# Fitting a helical minibinder to FlgN

How do you grip a helical surface where greasy patches lie right beside charged side chains? Nonpolar groups need snug burial, while charges need a partner or access to water. That is the problem posed by our target, FlgN from Stakelama, and we approach it with a 64-residue minibinder of two helices. All structures and binding effects here are computational predictions, not measurements.

Target sequence: MAAELLDLMQAMARITEQETELLYEHAPRAEIEEVVRDKIRLAAALDAQLARMERENPKWRAEIDPELRVELAEAAERMANSAKANGIALERKIAFAEDLILAIEQDTRRRRGSTSASYGAGGMMQRADLPSPIAINTQL

Starting binder: MLLKYLKRKLEKVKKKLKKIRKSGGPNPEEELELVIALLEVFKEYSFHVQKKYFERMEKIFKSI

The two are predicted to dock like this:
């Protein structure tokens, strides 16, 4: 029972590491979403396994093989490290997205506040200065 | 904010677990309690940051 928990924790760490790699490689959104769906399924399986262990042996924490306890702690640290790295990658993309949203909003305000004599020398990104929709999509 | 709070919470549990493993912690049940706590924080943090990411992506696509 604890060996199955260990397997799930290790799989969760691995899938999180894979997501992080895909983010840095600028993989297609569909590929990242597939990995995220697998991560959600693993989280549900992990919850179910803990509930099963508690139901079938409420003393499992006290009775666990000491070697397996060490492996669970190691897997937990790997999970935490994978979450940190994943969060860094996601926060980088969030920051880029937030800057882009601001640039789009500022461009929109300038167009609403301008007549046809809109000035290309304005300090913020013009439509010509924004990344193309294809470039934006690949940056995701 | 919530993301910053969850990030700090994850680091706190991670540091506690690393410390107890290093020092040969007082009992195995305390170590396992930290493992279980880490699983919960992992889930809270990871899914929150993922949700924020997808929300920002959708906002951009609606804007262009």
């Amino acid at each position: 029972m604890a060996a199955e928990l260990l397997d799930l924790m290790q799989a969760m760490a691995r899938i999180t590491e894979q997501e992080t790699e895909l983010l840095y490689e600028h993989a297609p959104r569909a590929e990242i979403e597939e990995v995220v769906r697998d991560k959600i399924r693993l989280a549900a399986a992990l919850d179910a396994q803990l509930a099963r262990m508690e139901r079938e042996n409420p003393k499992w924490r006290a009775e666990i093989d000491p070697e397996l306890r060490v492996e669970l702690a190691e897997a937990a640290e790997r999970m935490a490290n994978s979450a940190k790295a994943n969060g860094i990658a996601l926060e980088r993309k969030i920051a880029f997205a937030e800057d882009l949203i601001l640039a789009i909003e500022q461009d929109t305000r300038r167009r609403r506040g301008s007549t046809s004599a809109s000035y290309g020398a304005g300090g913020m990104m013009q439509r010509a200065d924004l990344p193309s929709p294809i470039a934006i999509n690949t940056q995701l | 904010m919530l993301l910053k709070y969850l990030k700090r919470k994850l680091e706190k549990v991670k540091k506690k677990l690393k410390k107890i493993r290093k020092s040969g912690g007082p009992n195995p049940e305390e170590e396992l309690e930290l493992v279980i706590a880490l699983l919960e924080v992992f889930k809270e943090y990871s899914f929150h940051v993922q949700k924020k990411y997808f929300e920002r992506m959708e906002k951009i696509f609606k804007s262009i």

Each design changes the parent sequence, meaning the best binder so far. Changes come in groups, so explanations are inferences.

## Design 1

The L10F, F54V variant is predicted to engage the target far less strongly than the parent sequence. On the binder's first helix, F10 adds target A83 to its contact with A80. On the second, valine loses phenylalanine's hold on target E33 and V36, probably for lack of reach.

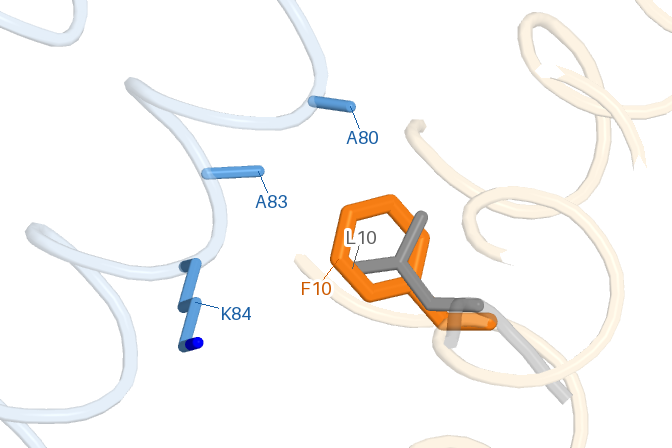
L10F beside target A80, A83 and K84, with the old side chain gray, the new one orange and target residues blue. The close-ups each come from a single predicted structure, whose polar contacts are dashed; the text goes by what most predictions agree on, which may be fewer bonds.

## Design 2

We annotate E33Y with F54I as affinity-reducing, by prediction. The new tyrosine rests against target R61, which glutamate only grazed. But isoleucine, like valine, loses target E33 and V36, suggesting that a branched aliphatic group cannot replace this ring.

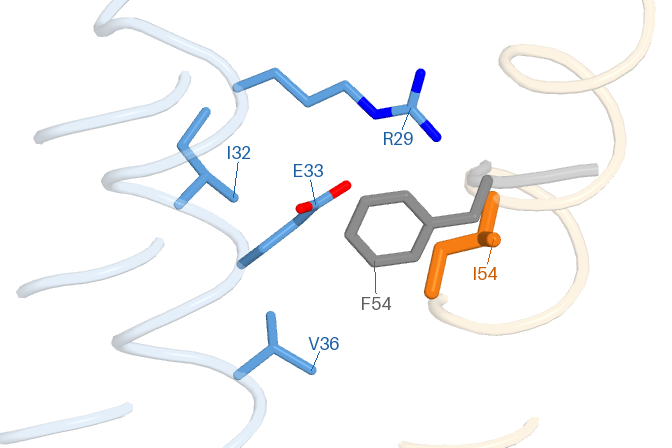
F54I with target R29, I32, E33 and V36.

## Design 3

L3F with K43L is expected to strongly disfavor complex formation. Binder position 3 still touches target E91. Leucine 43 meets target A43 but gives up the salt bridge to target D47, plausibly a poor trade beside an acid.

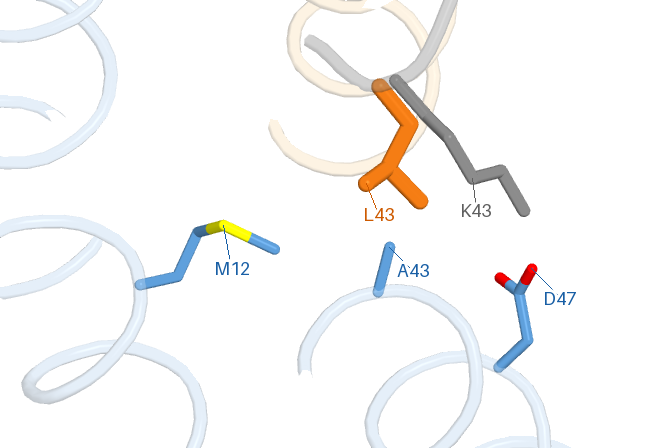
K43L with target M12, A43 and D47.

## Design 4

The binder bearing L32V and V35K is modelled to engage far less tightly than the parent. The shorter V32 keeps target R69 but loses W60 and R61. K35 exchanges a nonpolar seat on target A73 and A76 for a salt bridge to E77. The binder shifts, and its first helix loses contacts, so a new ion pair seems no substitute for fit.

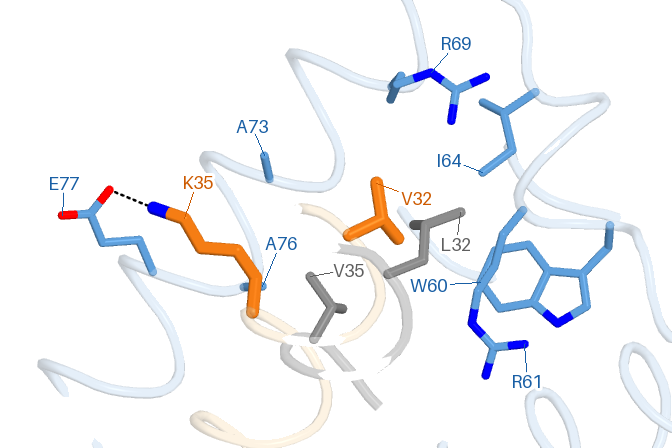
L32V and V35K with target W60, R61, R69, A73, A76 and E77.

## Design 5

Binding-wise, the L3N, E11Q, Y45K variant is predicted to be severely impaired. It cannot be placed reliably, so we know only what is put at risk: binder L3 against target E91, E11's salt bridge to target K84, and Y45, which covers target A83 and G87 while hydrogen-bonding to E91.

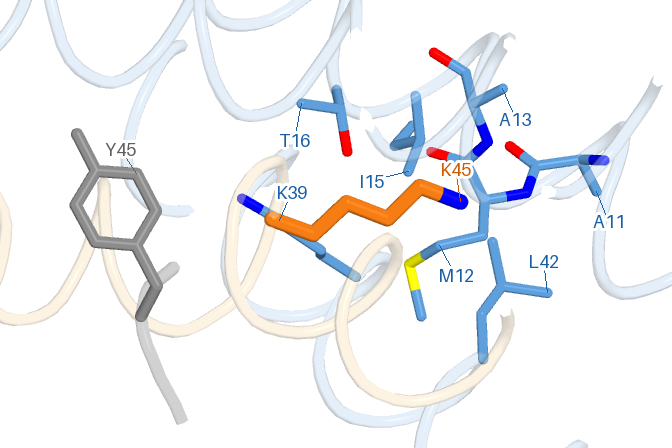
Y45K laid onto the parent's pose, with target M12, I15, T16, K39 and L42.

## Design 6

The computed effect of R21H, F54Y and I60M is that binding gets much weaker. Histidine, shorter and mostly neutral, touches target V70 but loses arginine's salt bridges to E74 and E77. Binder Y54 only brushes the patch that phenylalanine held. M60 retains target A97, L100 and I101, making it the least obvious suspect.

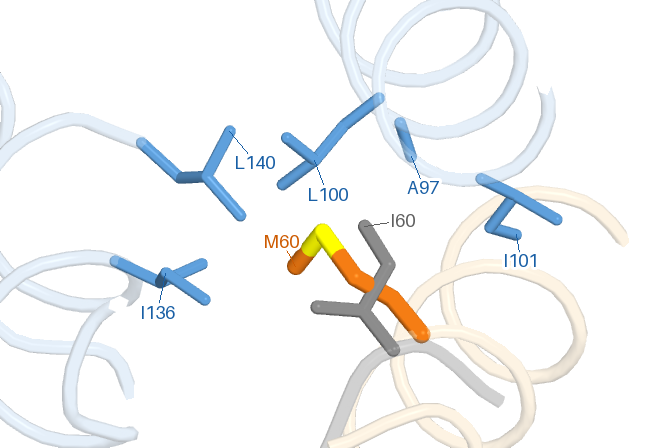
I60M with target A97, L100, I101, I136 and L140.

## Design 7

The E33D, L39I variant is predicted to engage the target more strongly than the parent. Binder D33 forms a salt bridge with target R61, which the longer glutamate hardly reached. I39 keeps target M9 and M79 but releases L46, while binder E29, E31 and L32 gain contacts. The bridge is an attractive explanation, though neither change is tested alone. This becomes our parent sequence.

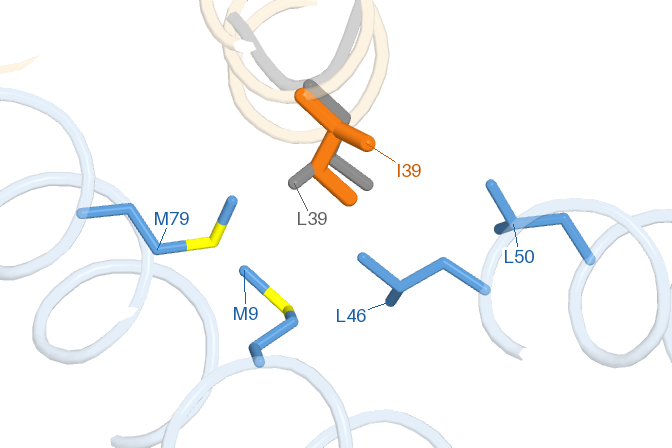
L39I with target M9, L46, L50 and M79.

## Design 8

For K14L, P28A and R56K, the predicted annotation is strongly affinity-reducing. No dependable binding arrangement emerges. In the parent, binder K14 hydrogen-bonds to target N81, P28 leans on R69, and R56 pairs with E98 while lying against I101. We cannot tell which change is responsible.

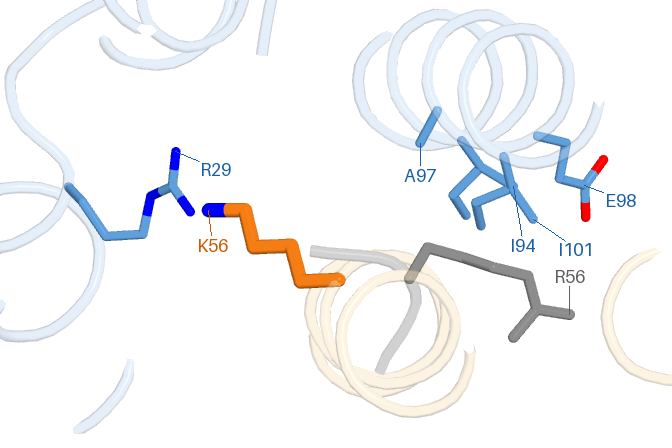
R56K laid onto the parent's pose, with target I94, A97, E98 and I101.

## Design 9

Together, Y45W, Y53G and I64V are expected to weigh heavily against complex formation. Tryptophan still covers target A83 and G87, but its hydrogen bond goes to N86 instead of E91. Glycine removes the ring lying across target L90, K93 and I94, and may also loosen the helix. The binder's terminal residue 64 stays marginal.

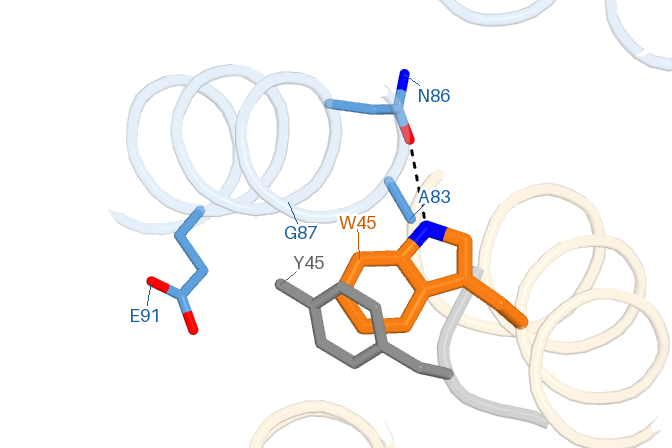
Y45W with target A83, N86, G87 and E91.

## Design 10

With D33E, R56G and I64Y, the binder is predicted to hold less tightly than the parent. Tyrosine gains contact with target I104, I136 and the stretch from P131 to P133, including a backbone hydrogen bond. But the salt bridges to target R61 and E98 disappear, and the new contacts at the binder's tip apparently cannot compensate.

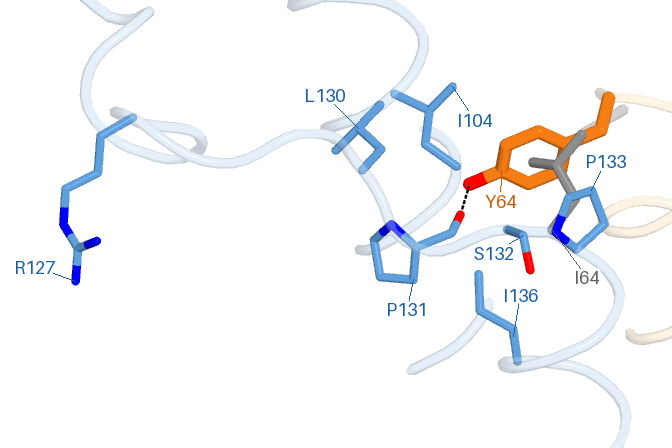
I64Y with target I104, P131, S132, P133 and I136.

## Design 11

The E11D, L17Q, F42Y variant is greatly impaired in predicted binding. Binder D11 keeps the bridge to target K84, and Q17 trades contact with E77 for a hydrogen bond to A73's backbone. Y42 stays against target M12, M79 and A83 and hydrogen-bonds to T16. Burying a hydroxyl may be costly, but these contacts do not clearly explain the drop.

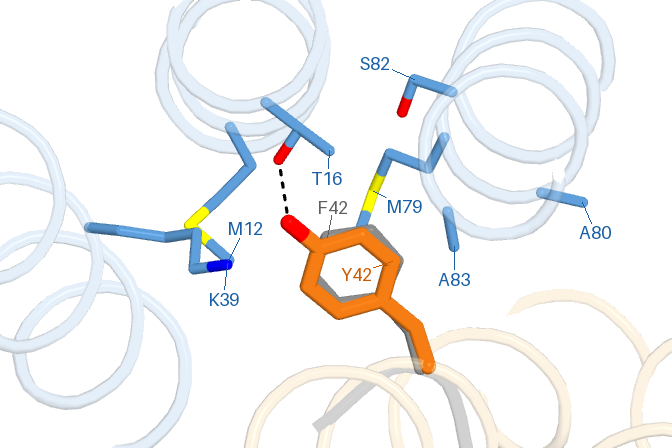
F42Y with target M12, T16, M79 and A83.

## Design 12

The expected effect of F42I with Y45R is much weaker binding. Isoleucine touches target M79, A80 and A83 but no longer reaches M12 or T16. Arginine pairs with target E91 yet leaves A83 and G87. Both changes seem to sacrifice the coverage a flat ring provides.

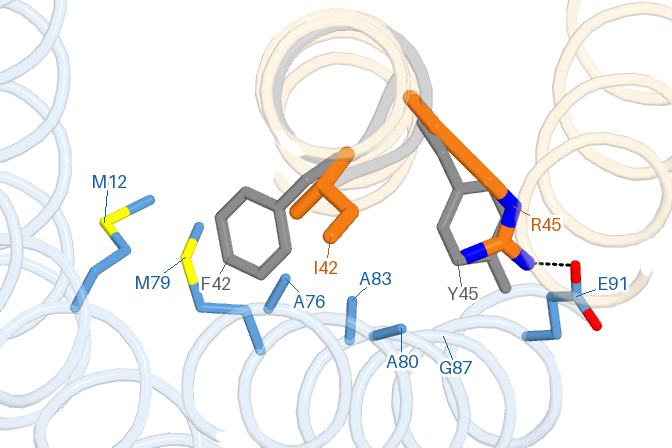
F42I and Y45R with target M12, M79, A80, A83, G87 and E91.

## Design 13

The F42L, I64W variant is computed to engage far less strongly than the parent. Leucine also misses target M12 and T16, and loses A83, while tryptophan finds S132, P133 and I136. Hydrophobicity alone appears insufficient at binder position 42.

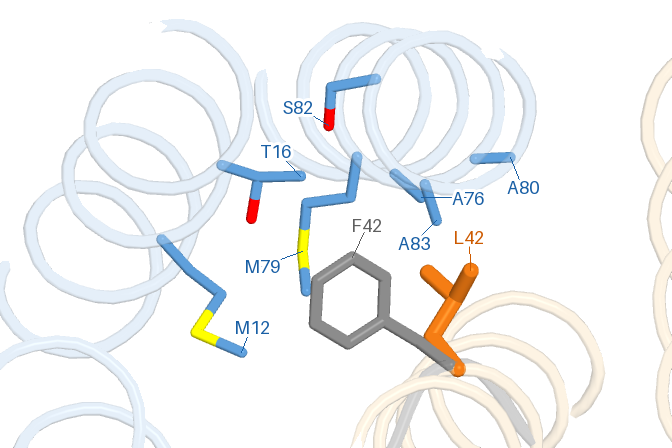
F42L with target M12, T16, M79, A80 and A83.

## Design 14

F47D with M57D is predicted to be roughly affinity-neutral. Binder position 47 lets go of target K39, I40 and A43, while D57 exchanges contact with L140 for a salt bridge to R29. Either this ring matters little or the gains offset its loss. We keep the parent.

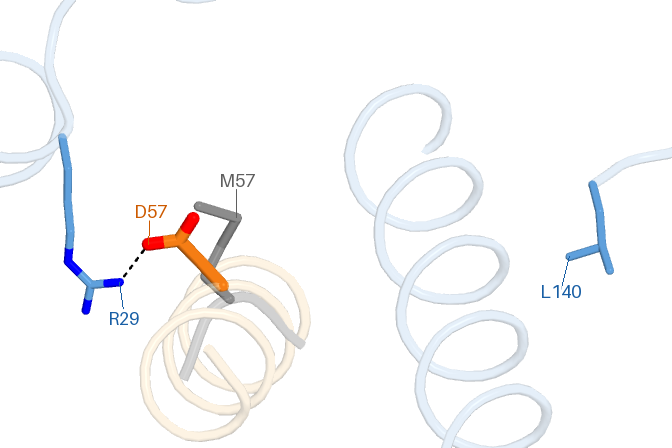
M57D with target R29 and L140.

## Design 15

F42H with Y53K is expected to strongly disfavor the complex. The binder finds no convincing placement. Both changes put polar groups where rings covered largely nonpolar surface, around target M12 and M79 and around L90 and I94, which could account for it.

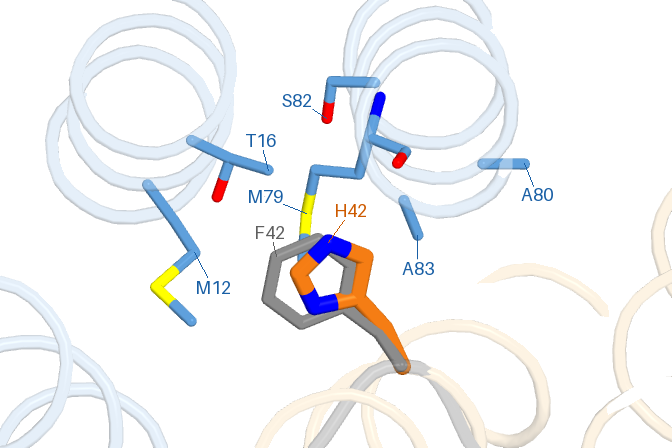
F42H with target M12, T16, M79 and A83.

## Design 16

The binder bearing Q50D and M57N is modelled to engage about as tightly as the parent. D50 replaces a hydrogen bond to target E19 with likely repulsion, but gains a salt bridge to K39, so the effects may cancel. N57 keeps target L140 and loses R29. The parent stays.

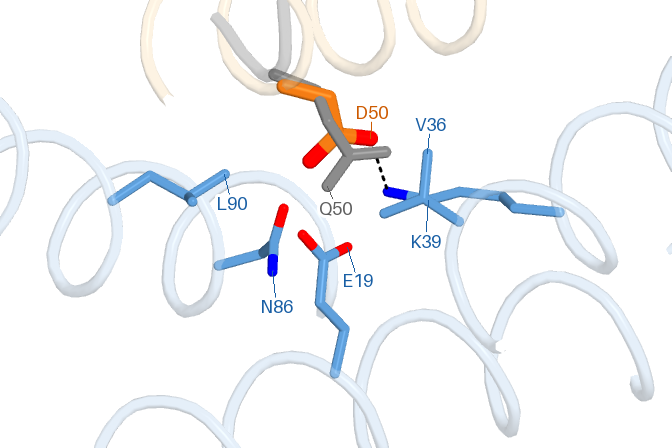
Q50D with target E19, V36 and K39.

## Design 17

Binding-wise, the K14L, P26N, L32M variant is predicted to be improved. Leucine 14 gives up the hydrogen bond to target N81 and lies against E77 and A80, while N26, in the binder's loop, makes no lasting contact. Flexible M32 meets the same target residues as leucine: W60, R61, I64, R69 and L72. Nearby, binder E29 gains a salt bridge to R61.

No single change earns the credit, and we carry all three forward. K14L also appeared in design 8, so its company evidently matters.

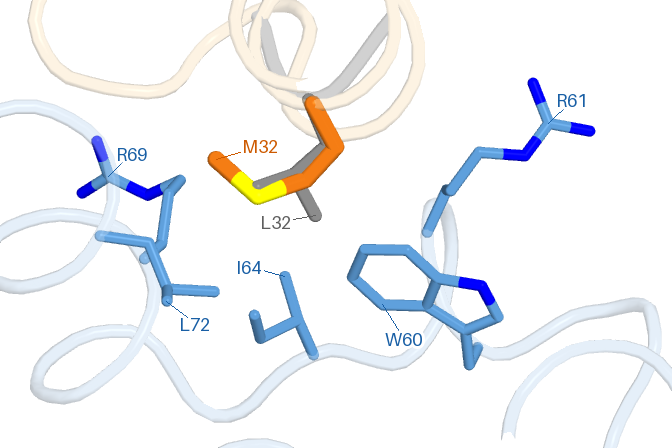
L32M with target W60, R61, I64, R69 and L72.

## What FlgN asks of a binder

Design 17 is the best overall, carrying K14L, P26N, L32M, E33D and L39I relative to the start.

Final binder: MLLKYLKRKLEKVLKKLKKIRKSGGNNPEEEMDLVIALIEVFKEYSFHVQKKYFERMEKIFKSI

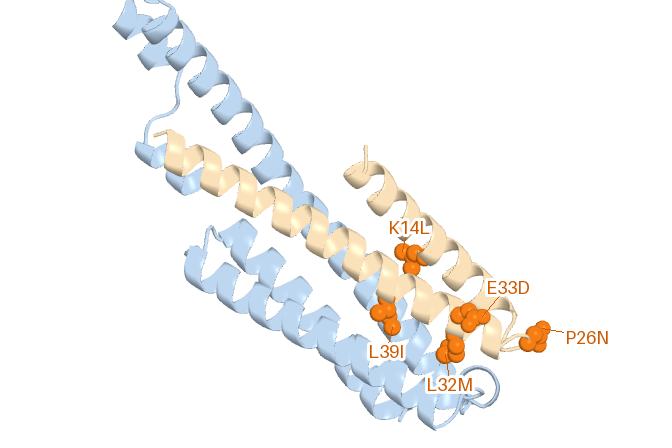
The final complex, with the target pale blue, the binder pale orange and side chains that differ from the start as orange spheres.

The predictions favor a long nonpolar stripe on the binder's second helix, with the caution that no change is tested alone. Keep phenylalanine at 42, between target M12 and M79, and at 54, against V36. Keep tyrosine at 45, over target G87, and at 53, across L90 and I94. Toward the loop, the favored residues are methionine or leucine at 32 beside target W60, a small hydrophobe at 35, and isoleucine or leucine at 39.

Around that stripe, the predictions favor matched charges: binder R21 with target E74 and E77, D33 with R61, K43 with D47, and R56 with E98. Binder positions 47, 50 and 57 look more tolerant of polar replacements.

Avoid shrinking the rings at 42, 45, 53 and 54 or making them more polar, and avoid a charge at 35. Extra bulk at the binder's tip is not predicted to make up for contacts lost along the helix.